Side-chain replacements in a minibinder for a NIPSNAP family protein

Target, a NIPSNAP family protein: MGEVSYSAIDRAYPYQVALPDDICCMHNLTLIMEFCETRGLHHLTQHVTAVWPNGKQEHYRLHCFADLASAEPFRDHFGGVMFDPKRDRENSRARGAWHRKDEYKRILESGPLRVPEILRV

Starting binder, 69 residues: SDVLSKFSPETIEKYRKDLIELAYDYYIRRIQNGETEVSISDILKYVKKLVRKMSDKPVALELLDELTQ

Co-folded model of the target and the binder:
């Protein structure tokens, strides 16, 4: 069994909040799942490689929602960037990179999320 | 190995537990997306990707190799 199609997720869950992948794991995943469960928010996850002008790359986790009204409370609580798969994926392809326009900054804290100590290189 | 000998057994066990927890993270994400089976190979590819972010990358790689034997 392979991965779920990015194209199918992008079509059904187009409102996506991007956060660095490493700030979403371990205890942070528990916080995210509890936030969504207590509010009845149904979302799926996928990923994108973000590439900055200076050549830095990071893996981002995409928290994908069916409507904006679900995505906005998530982003307000945890932070992150609204990601548009049609605009932001290179050539609008399912595995296209996300070419960032801003200056690279490693994000170690975002809302209640903290990158675990084991991943702080 | 020489890499692991620099650390206490307690520290090694903590790294092992953290690697397993990261693998569980990926498993849960795949199940949450509606998949019914998640291959061990895919889980290990994900964990290897995260090893680059670990403060003791050589230790993590050695332990990951042990877990895949």
């Amino acid at each position: 069994m392979g991965e779920v199609s990015y194209s199918a997720i992008d079509r059904a869950y187009p409102y996506q909040v991007a956060l660095p992948d490493d700030i979403c794991c371990m205890h942070n995943l528990t916080l995210i799942m509890e936030f969504c469960e207590t509010r009845g928010l149904h979302h799926l996850t996928q990923h994108v490689t973000a590439v900055w002008p200076n050549g830095k790359q990071e893996h981002y986790r995409l928290h994908c929602f069916a409507d904006l009204a679900s995505a906005e409370p998530f982003r307000d609580h945890f932070g992150g960037v609204m990601f548009d798969p049609k605009r932001d994926r290179e050539n609008s392809r399912a595995r296209g990179a996300w070419h960032r326009k801003d200056e690279y900054k490693r994000i170690l804290e975002s809302g209640p999320l903290r990158v675990p100590e084991i991943l702080r290189v | 190995s020489d890499v692991l000998s620099k650390f206490s057994p307690e520290t090694i066990e903590k790294y092992r537990k953290d690697l397993i927890e990261l693998a569980y993270d990926y498993y849960i994400r795949r199940i949450q997306n509606g998949e019914t089976e998640v291959s061990i190979s895919d889980i290990l590819k994900y964990v290897k990707k995260l090893v680059r972010k670990m403060s003791d990358k050589p230790v993590a790689l050695e332990l990951l190799d042990e877990l895949t034997q």

Binder helix 1 lies across target Cys25, Met26, Leu29, Ile118 and Leu119, while helix 2 meets a more polar patch including target Asp21, Asp22, Glu58 and His59. All structures and effects here are computed predictions, with nothing measured in a laboratory. Each candidate alters the current lead, the best binder so far.

1. Problem: Binder Tyr15 rests against target Ile118, and loop residue Ser55 grazes target Val121. How does Y15F with S55W look for binding? Solution: Poor; predicted binding deteriorates. No reliable bound arrangement emerges, so contacts cannot explain the loss.

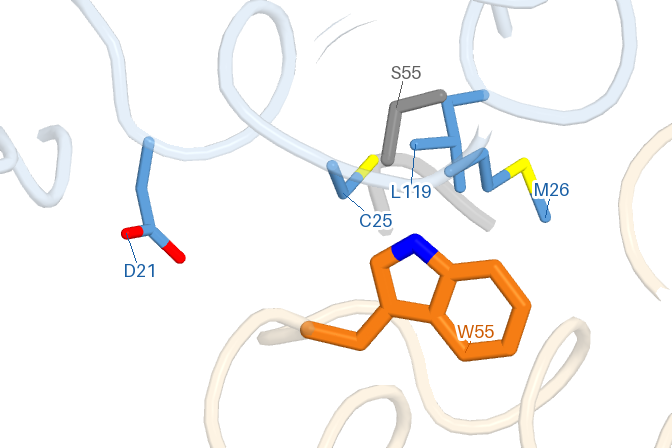
S55W near target Asp21, Cys25, Met26 and Leu119 (blue), with the old side chain (gray) overlaid on the new (orange). Here and below, any dashes link polar atoms that lie close in one sampled model; a bond that most other predictions lack is treated as absent in the text.

2. Problem: In helix 1, binder Arg30 brushes target Met1, while binder Asn33 contacts target Leu44 and hydrogen-bonds to the target's Thr45 backbone. Briefly: R30K plus N33Y, and binding? Solution: They impair it in the prediction. The binder's placement becomes uncertain, perhaps because tyrosine cannot reproduce that backbone bond.

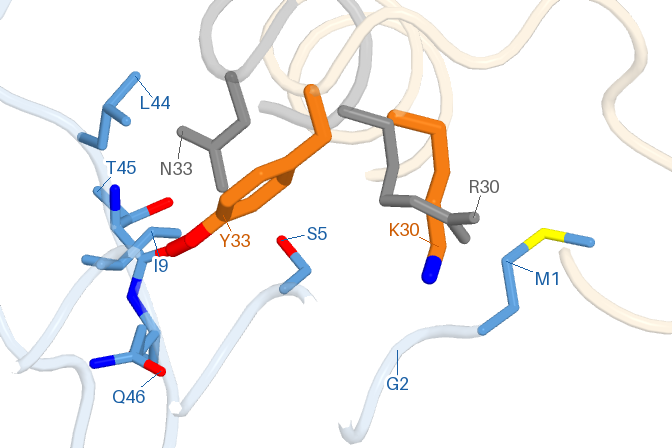
N33Y and R30K, with target Met1, Leu44 and Thr45.

3. Problem: Binder Arg30 still sits by target Met1, and binder Asn33 by target Leu44 and Thr45. Is complex formation favored or disfavored by R30K with N33G? Solution: Disfavored, as modelled, with no dependable docking. Glycine lacks a side chain to bond with, but R30K is shared with the previous candidate and could also be responsible.

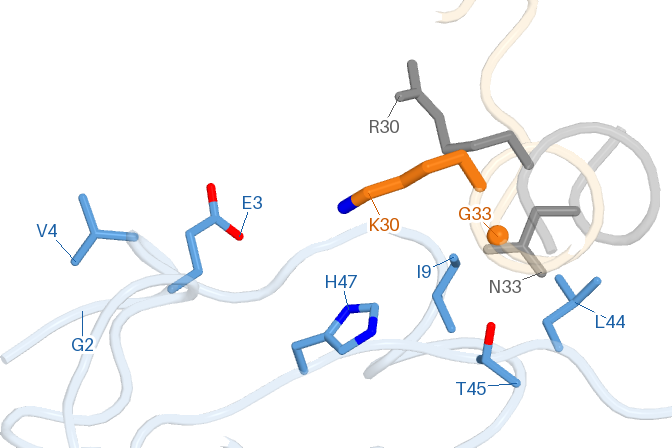
N33G and R30K, with target Leu44, Thr45 and His47.

4. Problem: Binder Glu21 and Leu22 in helix 1 both touch target Met26, and the leucine also meets target Cys25 and Leu119. How do E21V and L22A alter the interaction? Solution: The predicted interaction is diminished, and its geometry is uncertain. Alanine may be too small to cover this hydrophobic patch.

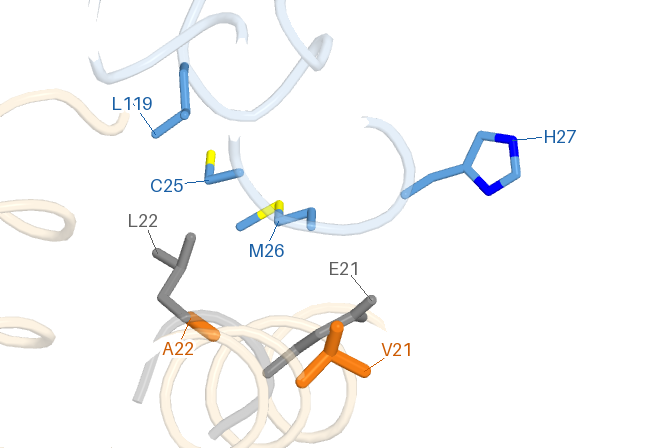
L22A and E21V, with target Cys25, Met26 and Leu119.

5. Problem: Binder Asp25 (helix 1) bonds to the target's Met26 backbone and pairs with its Arg61; binder Lys53 (helix 2) forms salt bridges with target Asp22 and Glu58. D25L with K53Y: keep, cut or indifferent? Solution: Cut; computed binding worsens. No trustworthy complex results, plausibly because both complementary charges are gone.

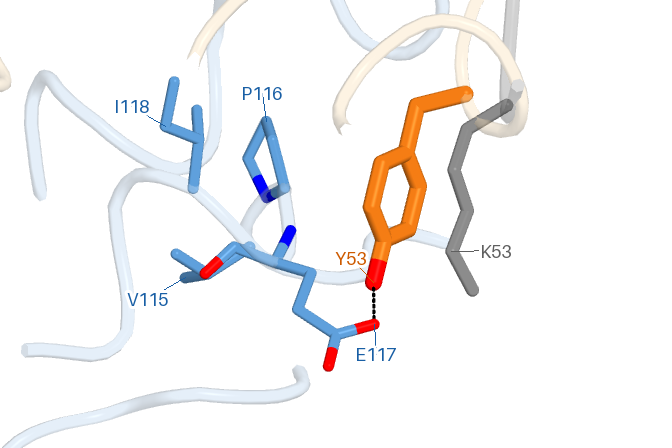
K53Y overlaid, with target Pro116, Glu117 and Ile118.

6. Problem: In helix 1, binder Glu21 leans on target Met26, and binder Gln32 skims target Leu44. How do E21D and Q32A look? Solution: Unremarkable, with predicted binding about unchanged, so the current lead stays. The shorter aspartate loses steady contact, while alanine still skims the leucine. The binder shifts, and new contacts from its Tyr15 may offset the losses.

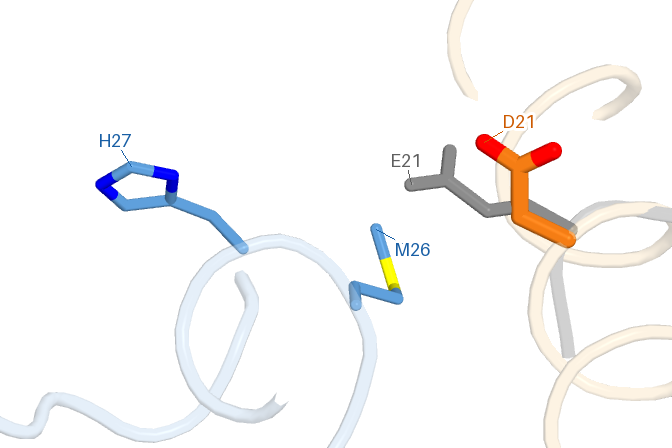
E21D, with target Met26 and His27.

7. Problem: In helix 2, binder Val51 has no steady partner, and binder Met54 lies against target Ile118. What do V51S and M54T do to binding? Solution: They improve it greatly in the prediction, and both enter the current lead. Serine only grazes target Leu119, whereas threonine hydrogen-bonds to that residue's backbone and nestles against target Leu119, Arg120 and Val121. The binder shifts, and its Tyr15 bonds to target Glu117. A short hydroxyl-bearing side chain probably suits this accessible backbone, although serine may contribute.

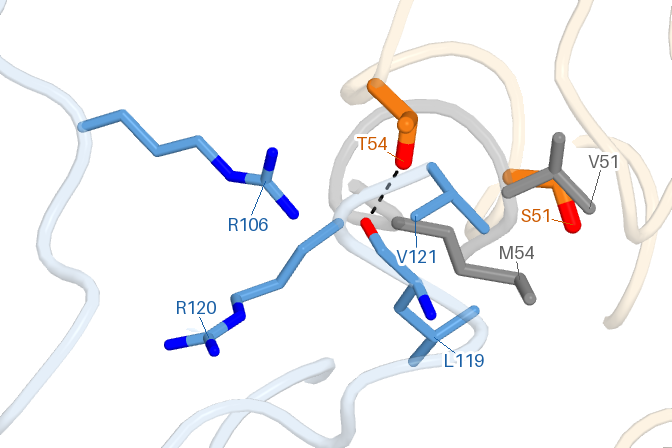
M54T and V51S overlaid, with target Arg106, Leu119, Arg120 and Val121.

8. Problem: In helix 1, binder Asp18 touches target Met26 and Ile118; binder Arg29 bonds to target His47 and abuts target Arg61. Do D18G and R29F favor or disfavor the complex? Solution: They strongly disfavor it, as modelled. No clear placement survives; glycine may loosen the helix, or the rigid ring may fit poorly.

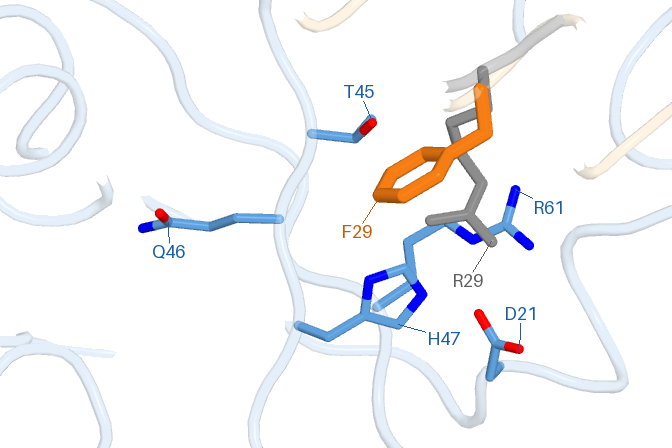
R29F, with target Asp21, His47 and Arg61.

9. Problem: Binder Asn33 hydrogen-bonds to target Thr45, while binder Lys49 in helix 2 now lacks a steady contact. How do N33D and K49R alter the interaction? Solution: The predicted interaction is enhanced, and both are carried forward. Aspartate has no steady partner here, but arginine lies against target His59 and hydrogen-bonds to it. Arginine's longer reach may explain the gain, though neither replacement is tested alone.

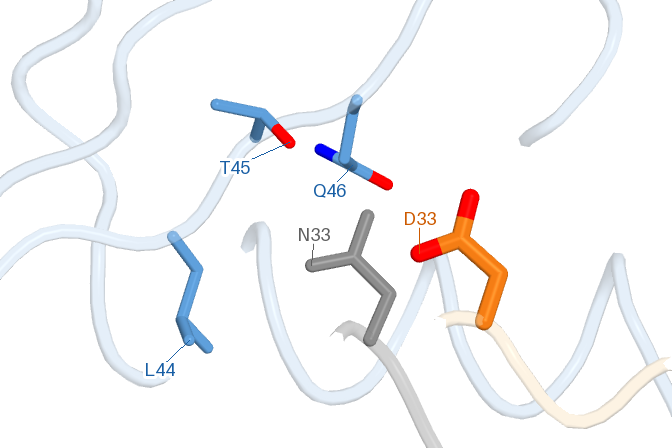
N33D, with target Leu44, Thr45 and Gln46.

10. Problem: Binder Tyr15 bonds to target Glu117 and covers target Ile118 and Val121; binder Pro58, in a loop, brushes that valine. What is the call on Y15D with P58Y: keep, cut or indifferent? Solution: Cut; expected binding worsens sharply, with no convincing docking. Aspartate probably sacrifices the ring's packing while repelling the glutamate.

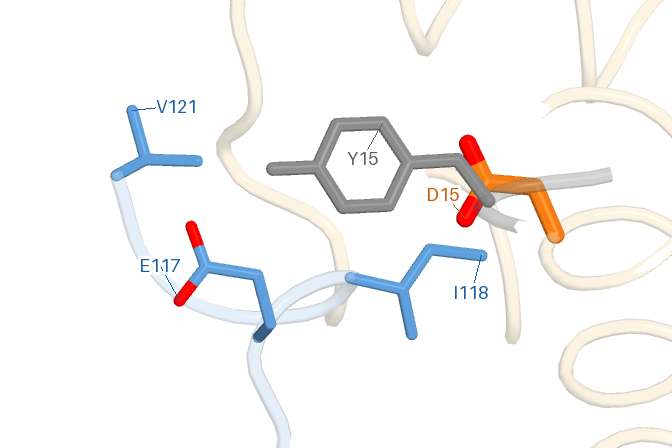
Y15D, with target Glu117, Ile118 and Val121.

11. Problem: Binder Lys14 (helix 1) scarcely reaches target Glu117; binder Thr54 hydrogen-bonds to the target's Arg106 and Leu119 backbone. How do K14R and T54F look? Solution: Very poor; predicted binding deteriorates greatly. Arginine gains a salt bridge to target Glu117, but phenylalanine touches only target Leu119, and the binder shifts. Losing threonine's bonds likely outweighs the new charge pair.

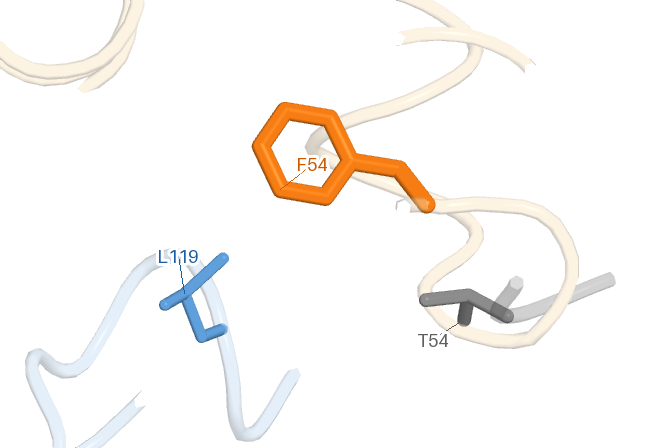
T54F overlaid, with target Leu119.

12. Problem: Binder Leu50 (helix 2) sits against target Asp22 and Leu119, and binder Thr54 holds that leucine's backbone. In brief, how do L50E and T54M affect binding? Solution: They severely impair it in the model, leaving the placement unresolved. Glutamate may repel target Asp22, and methionine lacks threonine's hydroxyl.

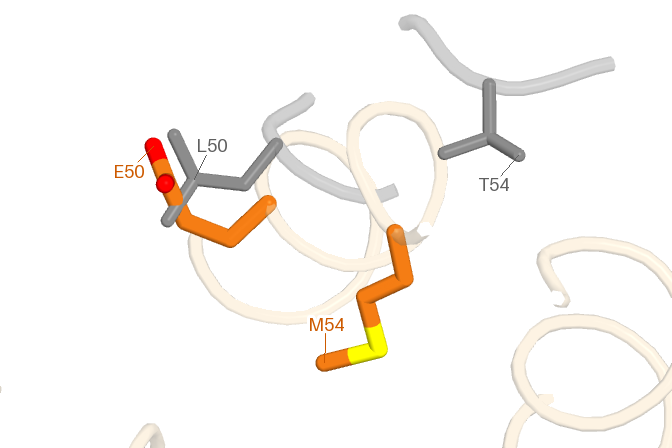
T54M and L50E overlaid, with no target residue near enough to draw.

13. Problem: Binder Thr54 bonds to target Arg106 and Leu119, and binder Ala60 (helix 3) touches target Ile118. Is the complex favored or disfavored by T54F with A60V? Solution: Strongly disfavored, by prediction. Valine keeps alanine's contact, while phenylalanine touches both of threonine's bonding partners without hydrogen-bonding. The binder shifts and its Tyr15 loses the bond to target Glu117, suggesting that added bulk disturbs the fit.

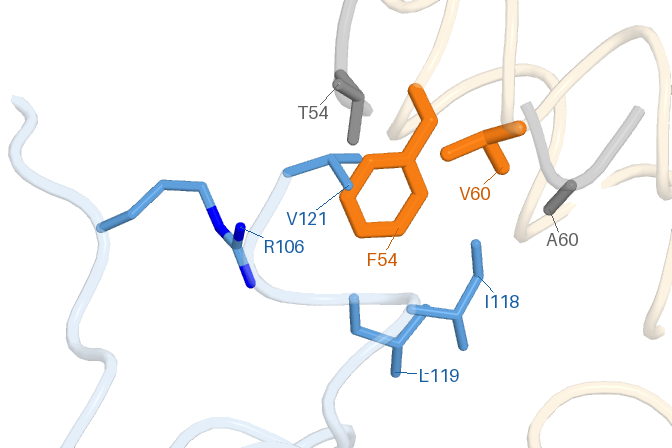
T54F and A60V overlaid, with target Arg106, Ile118 and Leu119.

14. Problem: Binder Phe7, in a loop, grazes target Val121, which binder Thr54 also contacts. How do F7H and T54M alter the interaction? Solution: The computed interaction is greatly diminished. Histidine finds no steady partner, methionine meets target Ile118 and Leu119 without hydrogen bonds, and binder Tyr15 releases target Glu117 and Val121. Losing threonine again seems the likeliest cause.

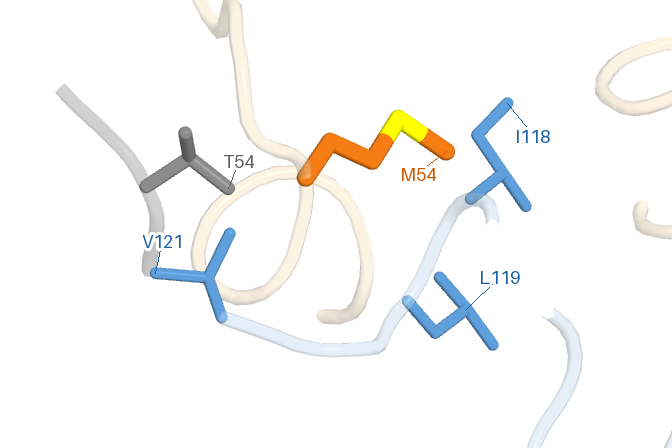
T54M overlaid, with target Ile118, Leu119 and Val121.

15. Problem: Binder Lys53 pairs with target Asp22 and Glu58, and binder Thr54 bonds to target Arg106 and Leu119. K53E with T54M: keep, cut or indifferent? Solution: Cut; predicted binding is far worse. Glutamate bonds to target His59, and methionine rests on target Asp22. Reversing the charge beside two acids probably compounds the loss of threonine.

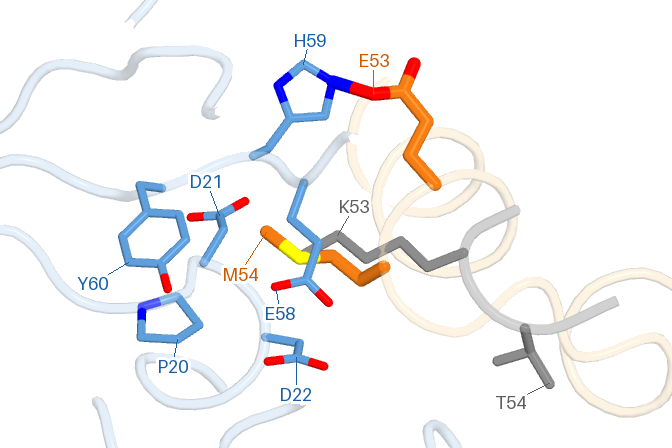
K53E and T54M overlaid, with target Asp22, Glu58 and His59.

16. Problem: Binder Asp25 now only skims target Cys25, Met26 and Leu29; binder Arg29 pairs with target Asp21 but presses against target Arg61. How do D25S and R29M look? Solution: Promising; predicted binding improves, and both are kept. Serine hydrogen-bonds to the target's Met26 backbone, methionine settles against target Leu29 and Arg61, and binder Ile28 and Gln32 gain contact with target Met33. A flexible, neutral chain likely preserves packing while removing the repulsion between arginines, though the two replacements cannot be separated.

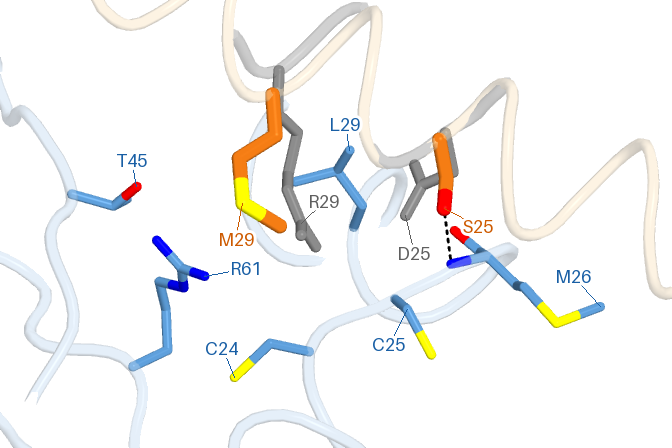
R29M and D25S, with target Met26, Leu29 and Arg61.

Candidate 16 is the best overall, carrying D25S, R29M, N33D, K49R, V51S and M54T. Its interface is modelled with confidence, and its predicted binding far exceeds that of the start.

Final binder: SDVLSKFSPETIEKYRKDLIELAYSYYIMRIQDGETEVSISDILKYVKRLSRKTSDKPVALELLDELTQ

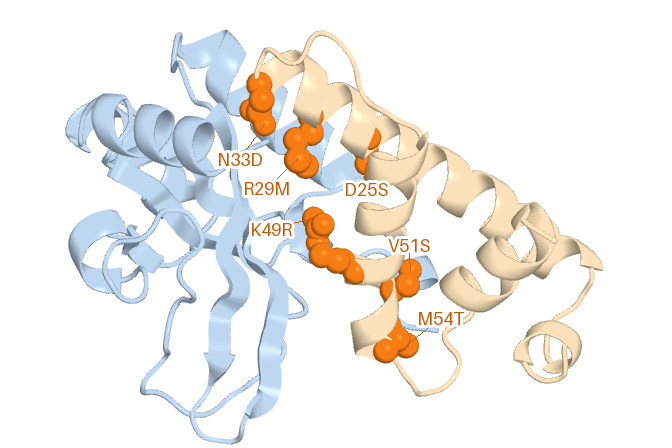
The final complex, with the target pale blue, the binder pale orange and the replaced side chains as orange spheres.

The predictions favor a binder that covers the target's hydrophobic patches and hydrogen-bonds to nearby backbone. The strongest pattern is threonine at binder position 54, beside the target's Leu119 to Val121. Every candidate replacing it with methionine or phenylalanine fares far worse, although each has a second replacement, and in the final model threonine retains only packing against target Arg120.

On binder helix 1, the favored set is a hydrogen-bonding aromatic at 15, leucine at 22 over target Cys25 and Met26, a small polar residue at 25, a flexible nonpolar one at 29, and a hydrogen-bonding one at 33. On helix 2, it is leucine at 50 and positive side chains at 49 and 53, facing target Asp21, Asp22 and Glu58. With the caution that all replacements come in pairs, the predictions argue against acids at binder positions 15, 50 and 53, glycine at 18 or 33, alanine at 22, and bulk at 54.